Student: The target is a DUF3168 domain-containing protein: MIDLPIFPVLKANAAVVALLESNGILRAYSFGIAPDNPQPPYVTWQIVGGDPYNELDDVPSCDRVDVQIDVYAMDDDVVSEVAKAVRNAIETECYVTRYGNQDKDPVTGMPHYSFDVSWHVNR

The starting design is a 65-residue minibinder: SMAEEEFKKLMLRYKKEPTEEVKKAIRRVFKENRFTIKEAERLLKELRPKLDYDEMNEILDVAIQ

How does it sit?

Tutor: Mostly along helix 4. Binder Y53, M56 and L60 gather around target I33, binder D54 pairs with target K11, and binder N57 hydrogen-bonds to a target strand. Helix 3 adds E41 and K45 beside target I33, while F30 in helix 2 meets the target's own Y53. All structures and outcomes here are predictions, with no binding measurements behind them.

Student: Binder Q65 rests against target P5. Would Q65S be expected to raise or lower binding?

Tutor: Neither, most likely. The serine touches target I2 instead, suggesting that the P5 contact is dispensable. The starting design remains our baseline, the best so far.

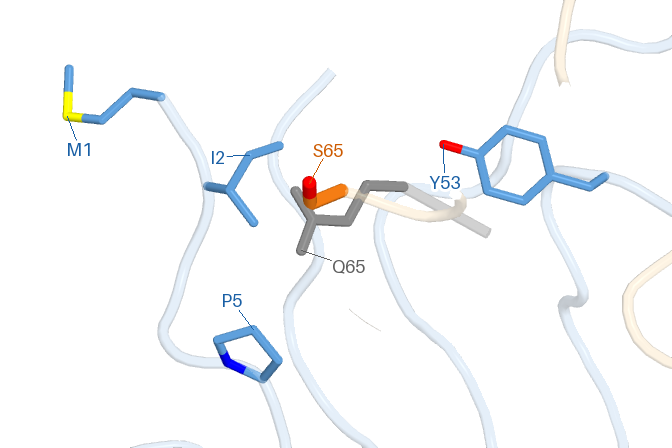
Q65S near target I2 and P5, with the old side chain gray, the new one orange and target residues blue. In every panel, a dashed line is a polar contact in that particular model; the text goes by what most predictions agree on, which may be fewer bonds.

Student: Binder R34, in a loop, grazes target Y53. Is R34F predicted to gain affinity?

Tutor: No, predicted affinity falls sharply, and no reliable pose emerges. So faint a contact does not explain that loss.

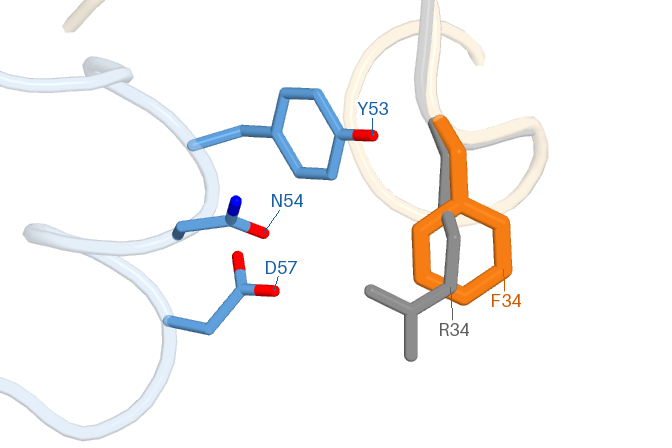
R34F overlaid on the baseline pose, near target Y53, N54 and D57.

Student: Binder K31 touches target D57, while binder D61 touches target P5 and hydrogen-bonds to the backbone of target F7. Would K31R with D61N be expected to disrupt binding?

Tutor: No, predicted binding improves, and both enter the baseline. R31 meets target M1 and N61 meets target P8, while binder I37 and Q65 lose target P52 and P5, respectively. Neither replacement can take the credit alone.

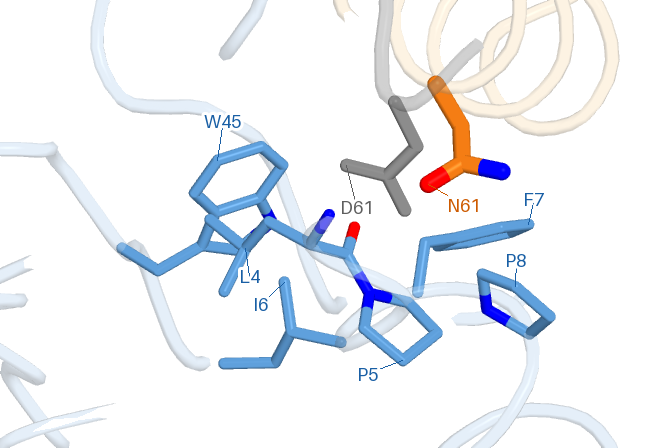
D61N near target P5, F7 and P8.

Student: Binder E41 hydrogen-bonds to target S30 and the G32 backbone, and lies against I33. Is the E41D variant expected to bind more tightly?

Tutor: No, it is predicted to bind far less tightly, with no dependable pose. Aspartate keeps the charge but is one carbon shorter, so reach probably matters.

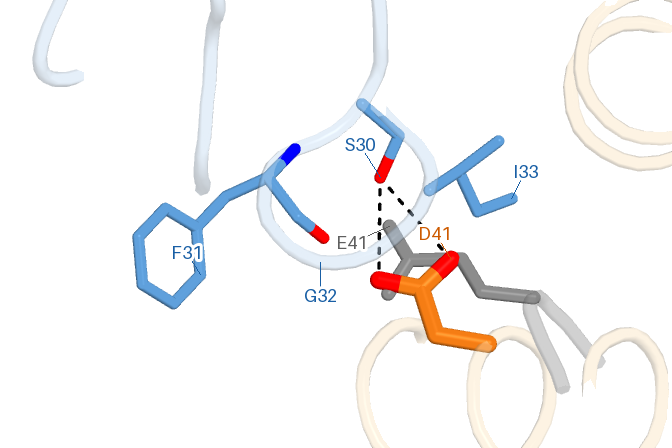
E41D beside target S30, G32 and I33.

Student: Besides its salt bridge to target K11, binder D54 touches target F7 and I25 and hydrogen-bonds to the L26 backbone. Which way would D54P move predicted binding?

Tutor: Steeply downward, most likely, and the placement becomes uncertain. Proline cannot supply the carboxylate's polar interactions, which may explain the drop.

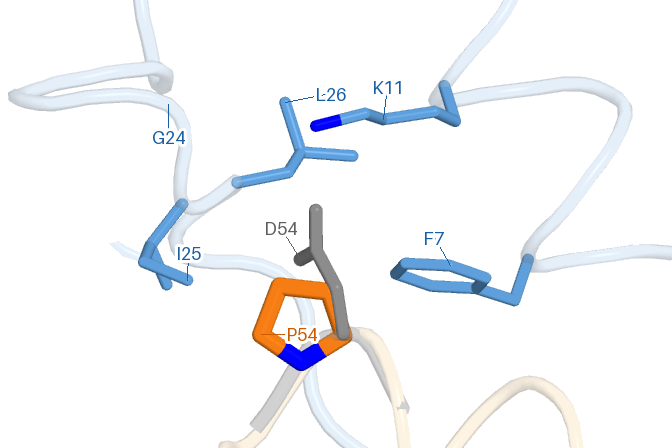
D54P overlaid on the baseline pose, near target F7, K11, I25 and L26.

Student: Binder R31, in helix 2, leans on target M1. Would R31I be expected to raise or lower binding?

Tutor: Raise it, most likely, so I31 joins the baseline. It has no persistent target contact, but binder F30 and I37 pick up target Y53, and binder N57 gains target W45 as binder L60 loses it. The benefit may be indirect, through how the helices settle.

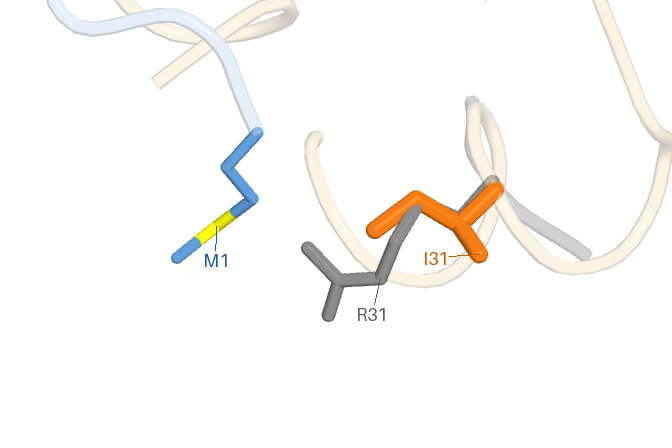
R31I with target M1.

Student: Binder T36, in a loop, brushes target Y53 and N54. Is T36S predicted to be an affinity-raising replacement?

Tutor: No, computed affinity drops greatly. Serine still brushes target Y53, but binder N61 loses target P8. Those small shifts hardly explain it; perhaps threonine's methyl group steadies the turn into helix 3.

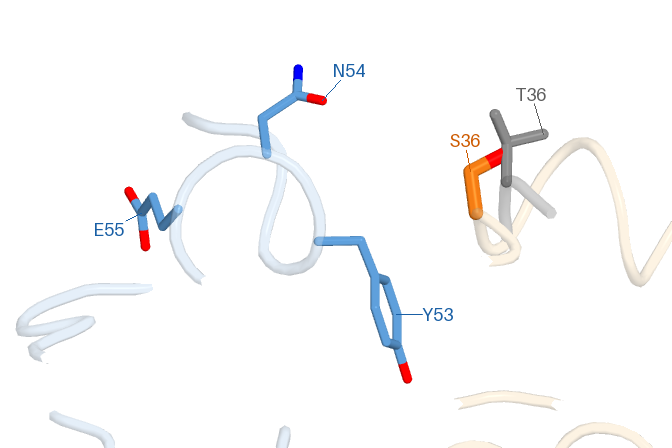
T36S near target Y53, N54 and E55.

Student: Binder F30 sits against target Y53. Would F30Y disrupt modelled binding?

Tutor: Yes, severely in the prediction, leaving no convincing pose. Tyrosine adds only a hydroxyl, which may lack room or a hydrogen-bond partner.

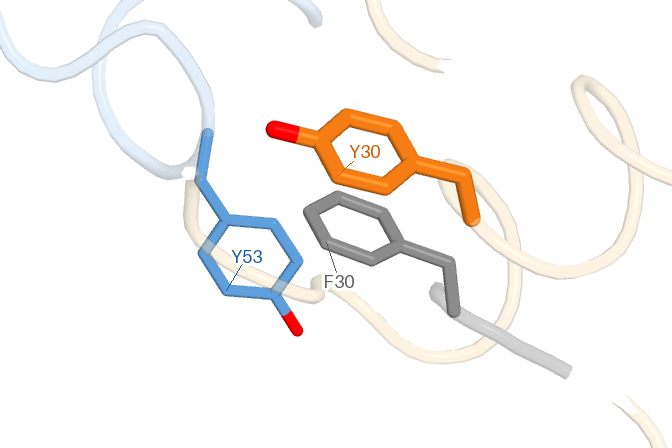
F30Y beside target Y53.

Student: Binder L60 contacts target I33. Is the L60S variant predicted to hold on more tightly?

Tutor: No, its modelled binding is much weaker and its position unresolved. A small, polar serine probably cannot cover that hydrophobic side chain as leucine does.

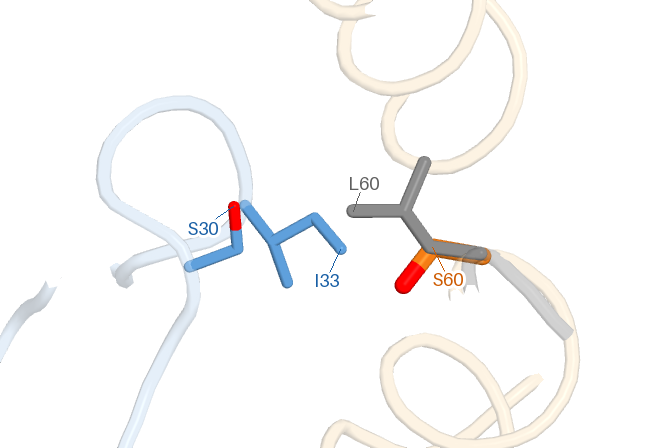
L60S overlaid on the baseline pose, near target S30 and I33.

Student: Binder N57 touches target F7 and W45 and hydrogen-bonds to the backbone of A28 and S30. If the baseline acquires N57F, where does computed binding go?

Tutor: Far downward, most likely, with no trustworthy pose. Asparagine's amide can both donate and accept hydrogen bonds, which suits exposed strand backbone. Losing that ability probably outweighs any packing a ring could offer.

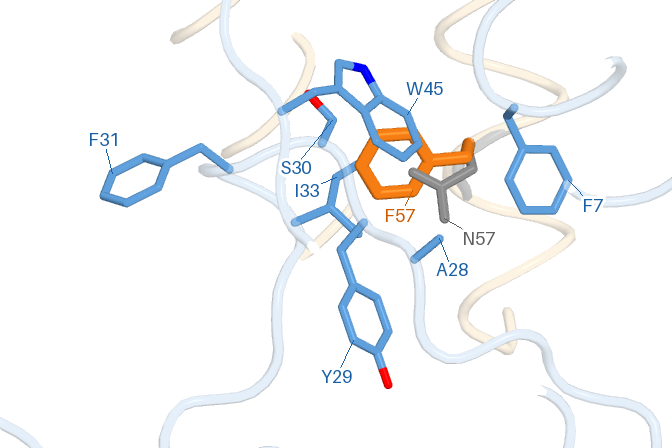
N57F overlaid on the baseline pose, near target F7, A28, S30 and W45.

Student: Binder D54 still engages target K11 and the L26 backbone. Would D54R be expected to strengthen or weaken binding?

Tutor: Weaken it greatly, by prediction, and no clear pose remains. Arginine would put positive charge near the lysine, though the proline result suggests that losing the carboxylate may be enough.

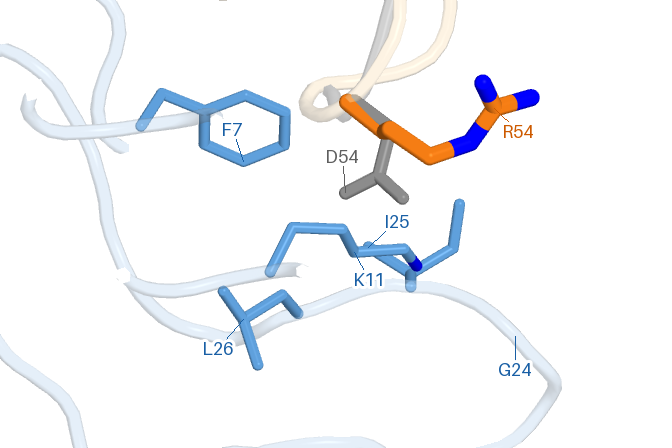
D54R overlaid on the baseline pose, near target F7, K11 and L26.

Student: Binder I37, in helix 3, touches target Y53, and binder N57 holds the target strand at A28 and S30. Does I37W with N57I improve predicted affinity?

Tutor: No, expected affinity is far lower, without a settled pose. Isoleucine, like phenylalanine, lacks the amide, and tryptophan may crowd its site, but their effects cannot be separated.

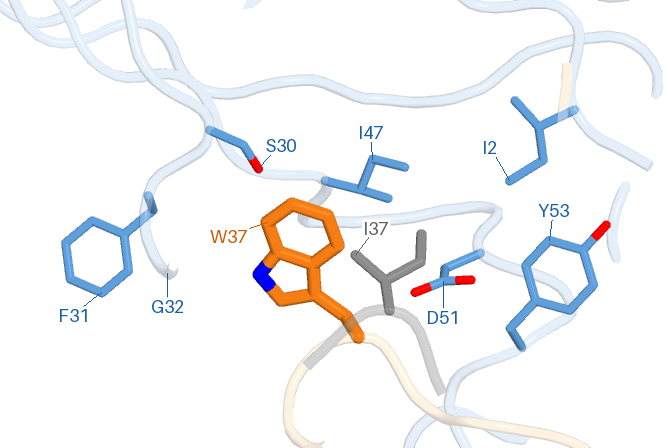
I37W overlaid on the baseline pose, near target I47, D51 and Y53.

Student: Binder D52, in the loop before helix 4, touches target I25. Would D52W be expected to disturb binding?

Tutor: Yes, predicted binding suffers badly, and the binder cannot be placed reliably. The contact alone does not explain this. Aspartate often caps the start of a helix, so its role may be structural.

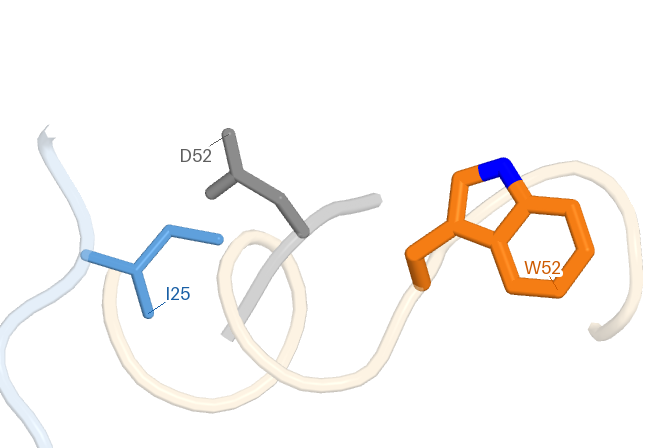
D52W beside target I25.

Student: Binder I37 and M56 lie against target Y53 and I33, respectively. Is a variant with I37N and M56Q expected to bind more tightly?

Tutor: No, far less tightly in the prediction, with no firm pose. Both replacements make hydrophobic contacts polar, a plausible cost, though either could be mainly responsible.

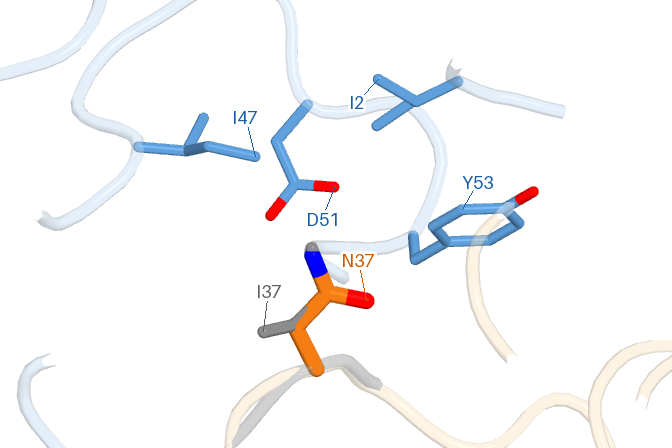
I37N overlaid on the baseline pose, near target I2, I47 and Y53.

Student: Binder N61 rests on target P8. Which direction would predicted binding take with N61D?

Tutor: Upward, most likely, so the original aspartate returns to the baseline. It only skims target L4, F7 and P8, while binder E58 gains contact with target F7, which may help. This hints that D61N was not the useful half of the earlier pair, although position 31 has changed since.

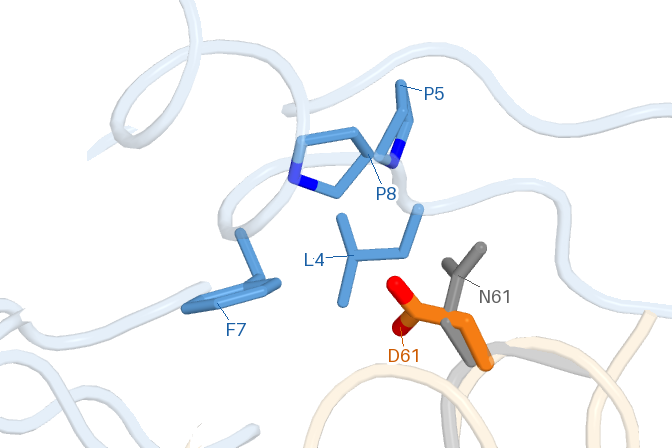
N61D near target L4, P5, F7 and P8.

Student: Binder Y53 nestles among target Y29, I33 and P35, and binder D54 pairs with target K11. Would Y53S with D54L be expected to raise or lower binding?

Tutor: Lower it greatly, most likely, leaving no credible pose. The aromatic ring and the carboxylate disappear together. Other replacements of D54 are costly alone, so the share due to Y53S is unknown.

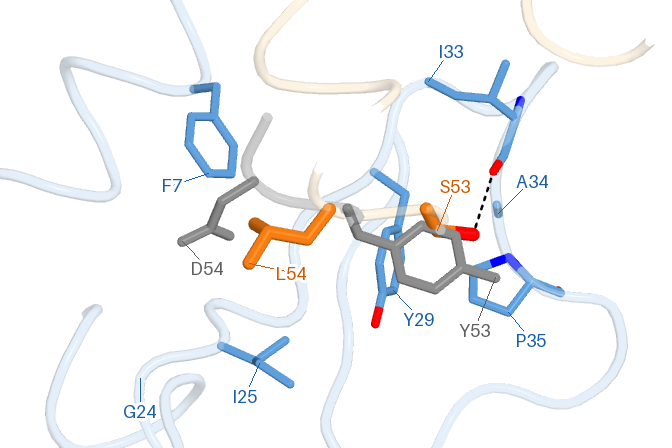
Y53S and D54L near target F7, I25, Y29, I33 and P35.

Student: Which design comes out best overall?

Tutor: The baseline after N61D: SMAEEEFKKLMLRYKKEPTEEVKKAIRRVFIENRFTIKEAERLLKELRPKLDYDEMNEILDVAIQ

It differs from the start only by K31I, yet is predicted to bind far better, with a confidently modelled interface. In this complex, binder I31 joins F30 and I37 against target Y53, binder K45 forms a salt bridge with target D36, and binder I64 and Q65 make backbone hydrogen bonds with target I2.

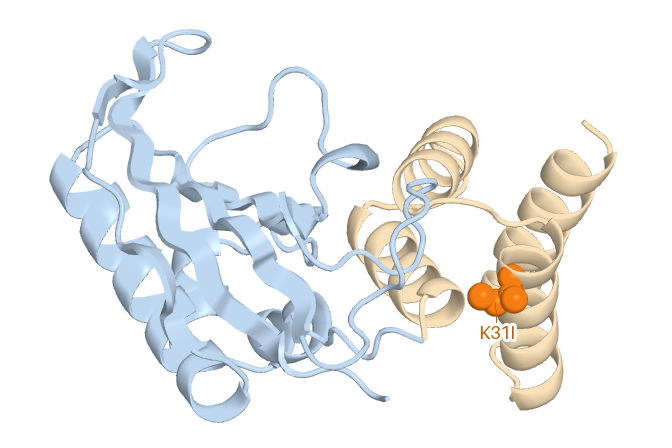
The final complex, with the target pale blue, the binder pale orange and the K31I side chain as orange spheres.

Student: So what does this target want from a binder?

Tutor: The predictions favor hydrophobic cover at two sites: binder F30, I31 and I37 around target Y53, and binder Y53, M56 and L60 around target I33. The evidence for binder I37, Y53 and M56 rests on contacts and paired replacements only.

They also favor closely fitted polar groups on the binder: a long acid at E41 for target S30 and G32, a carboxylate at D54 for target K11, and a small amide at N57 for the strand backbone. Aspartate is preferred at binder position 61, while position 65 tolerates serine.

They disfavor shortening binder E41, removing the polar groups of D54 or N57, and making F30 or L60 more polar. The binder's loops deserve caution too: R34, T36 and D52 touch little of the target, yet the replacement tried at each carries a large predicted cost.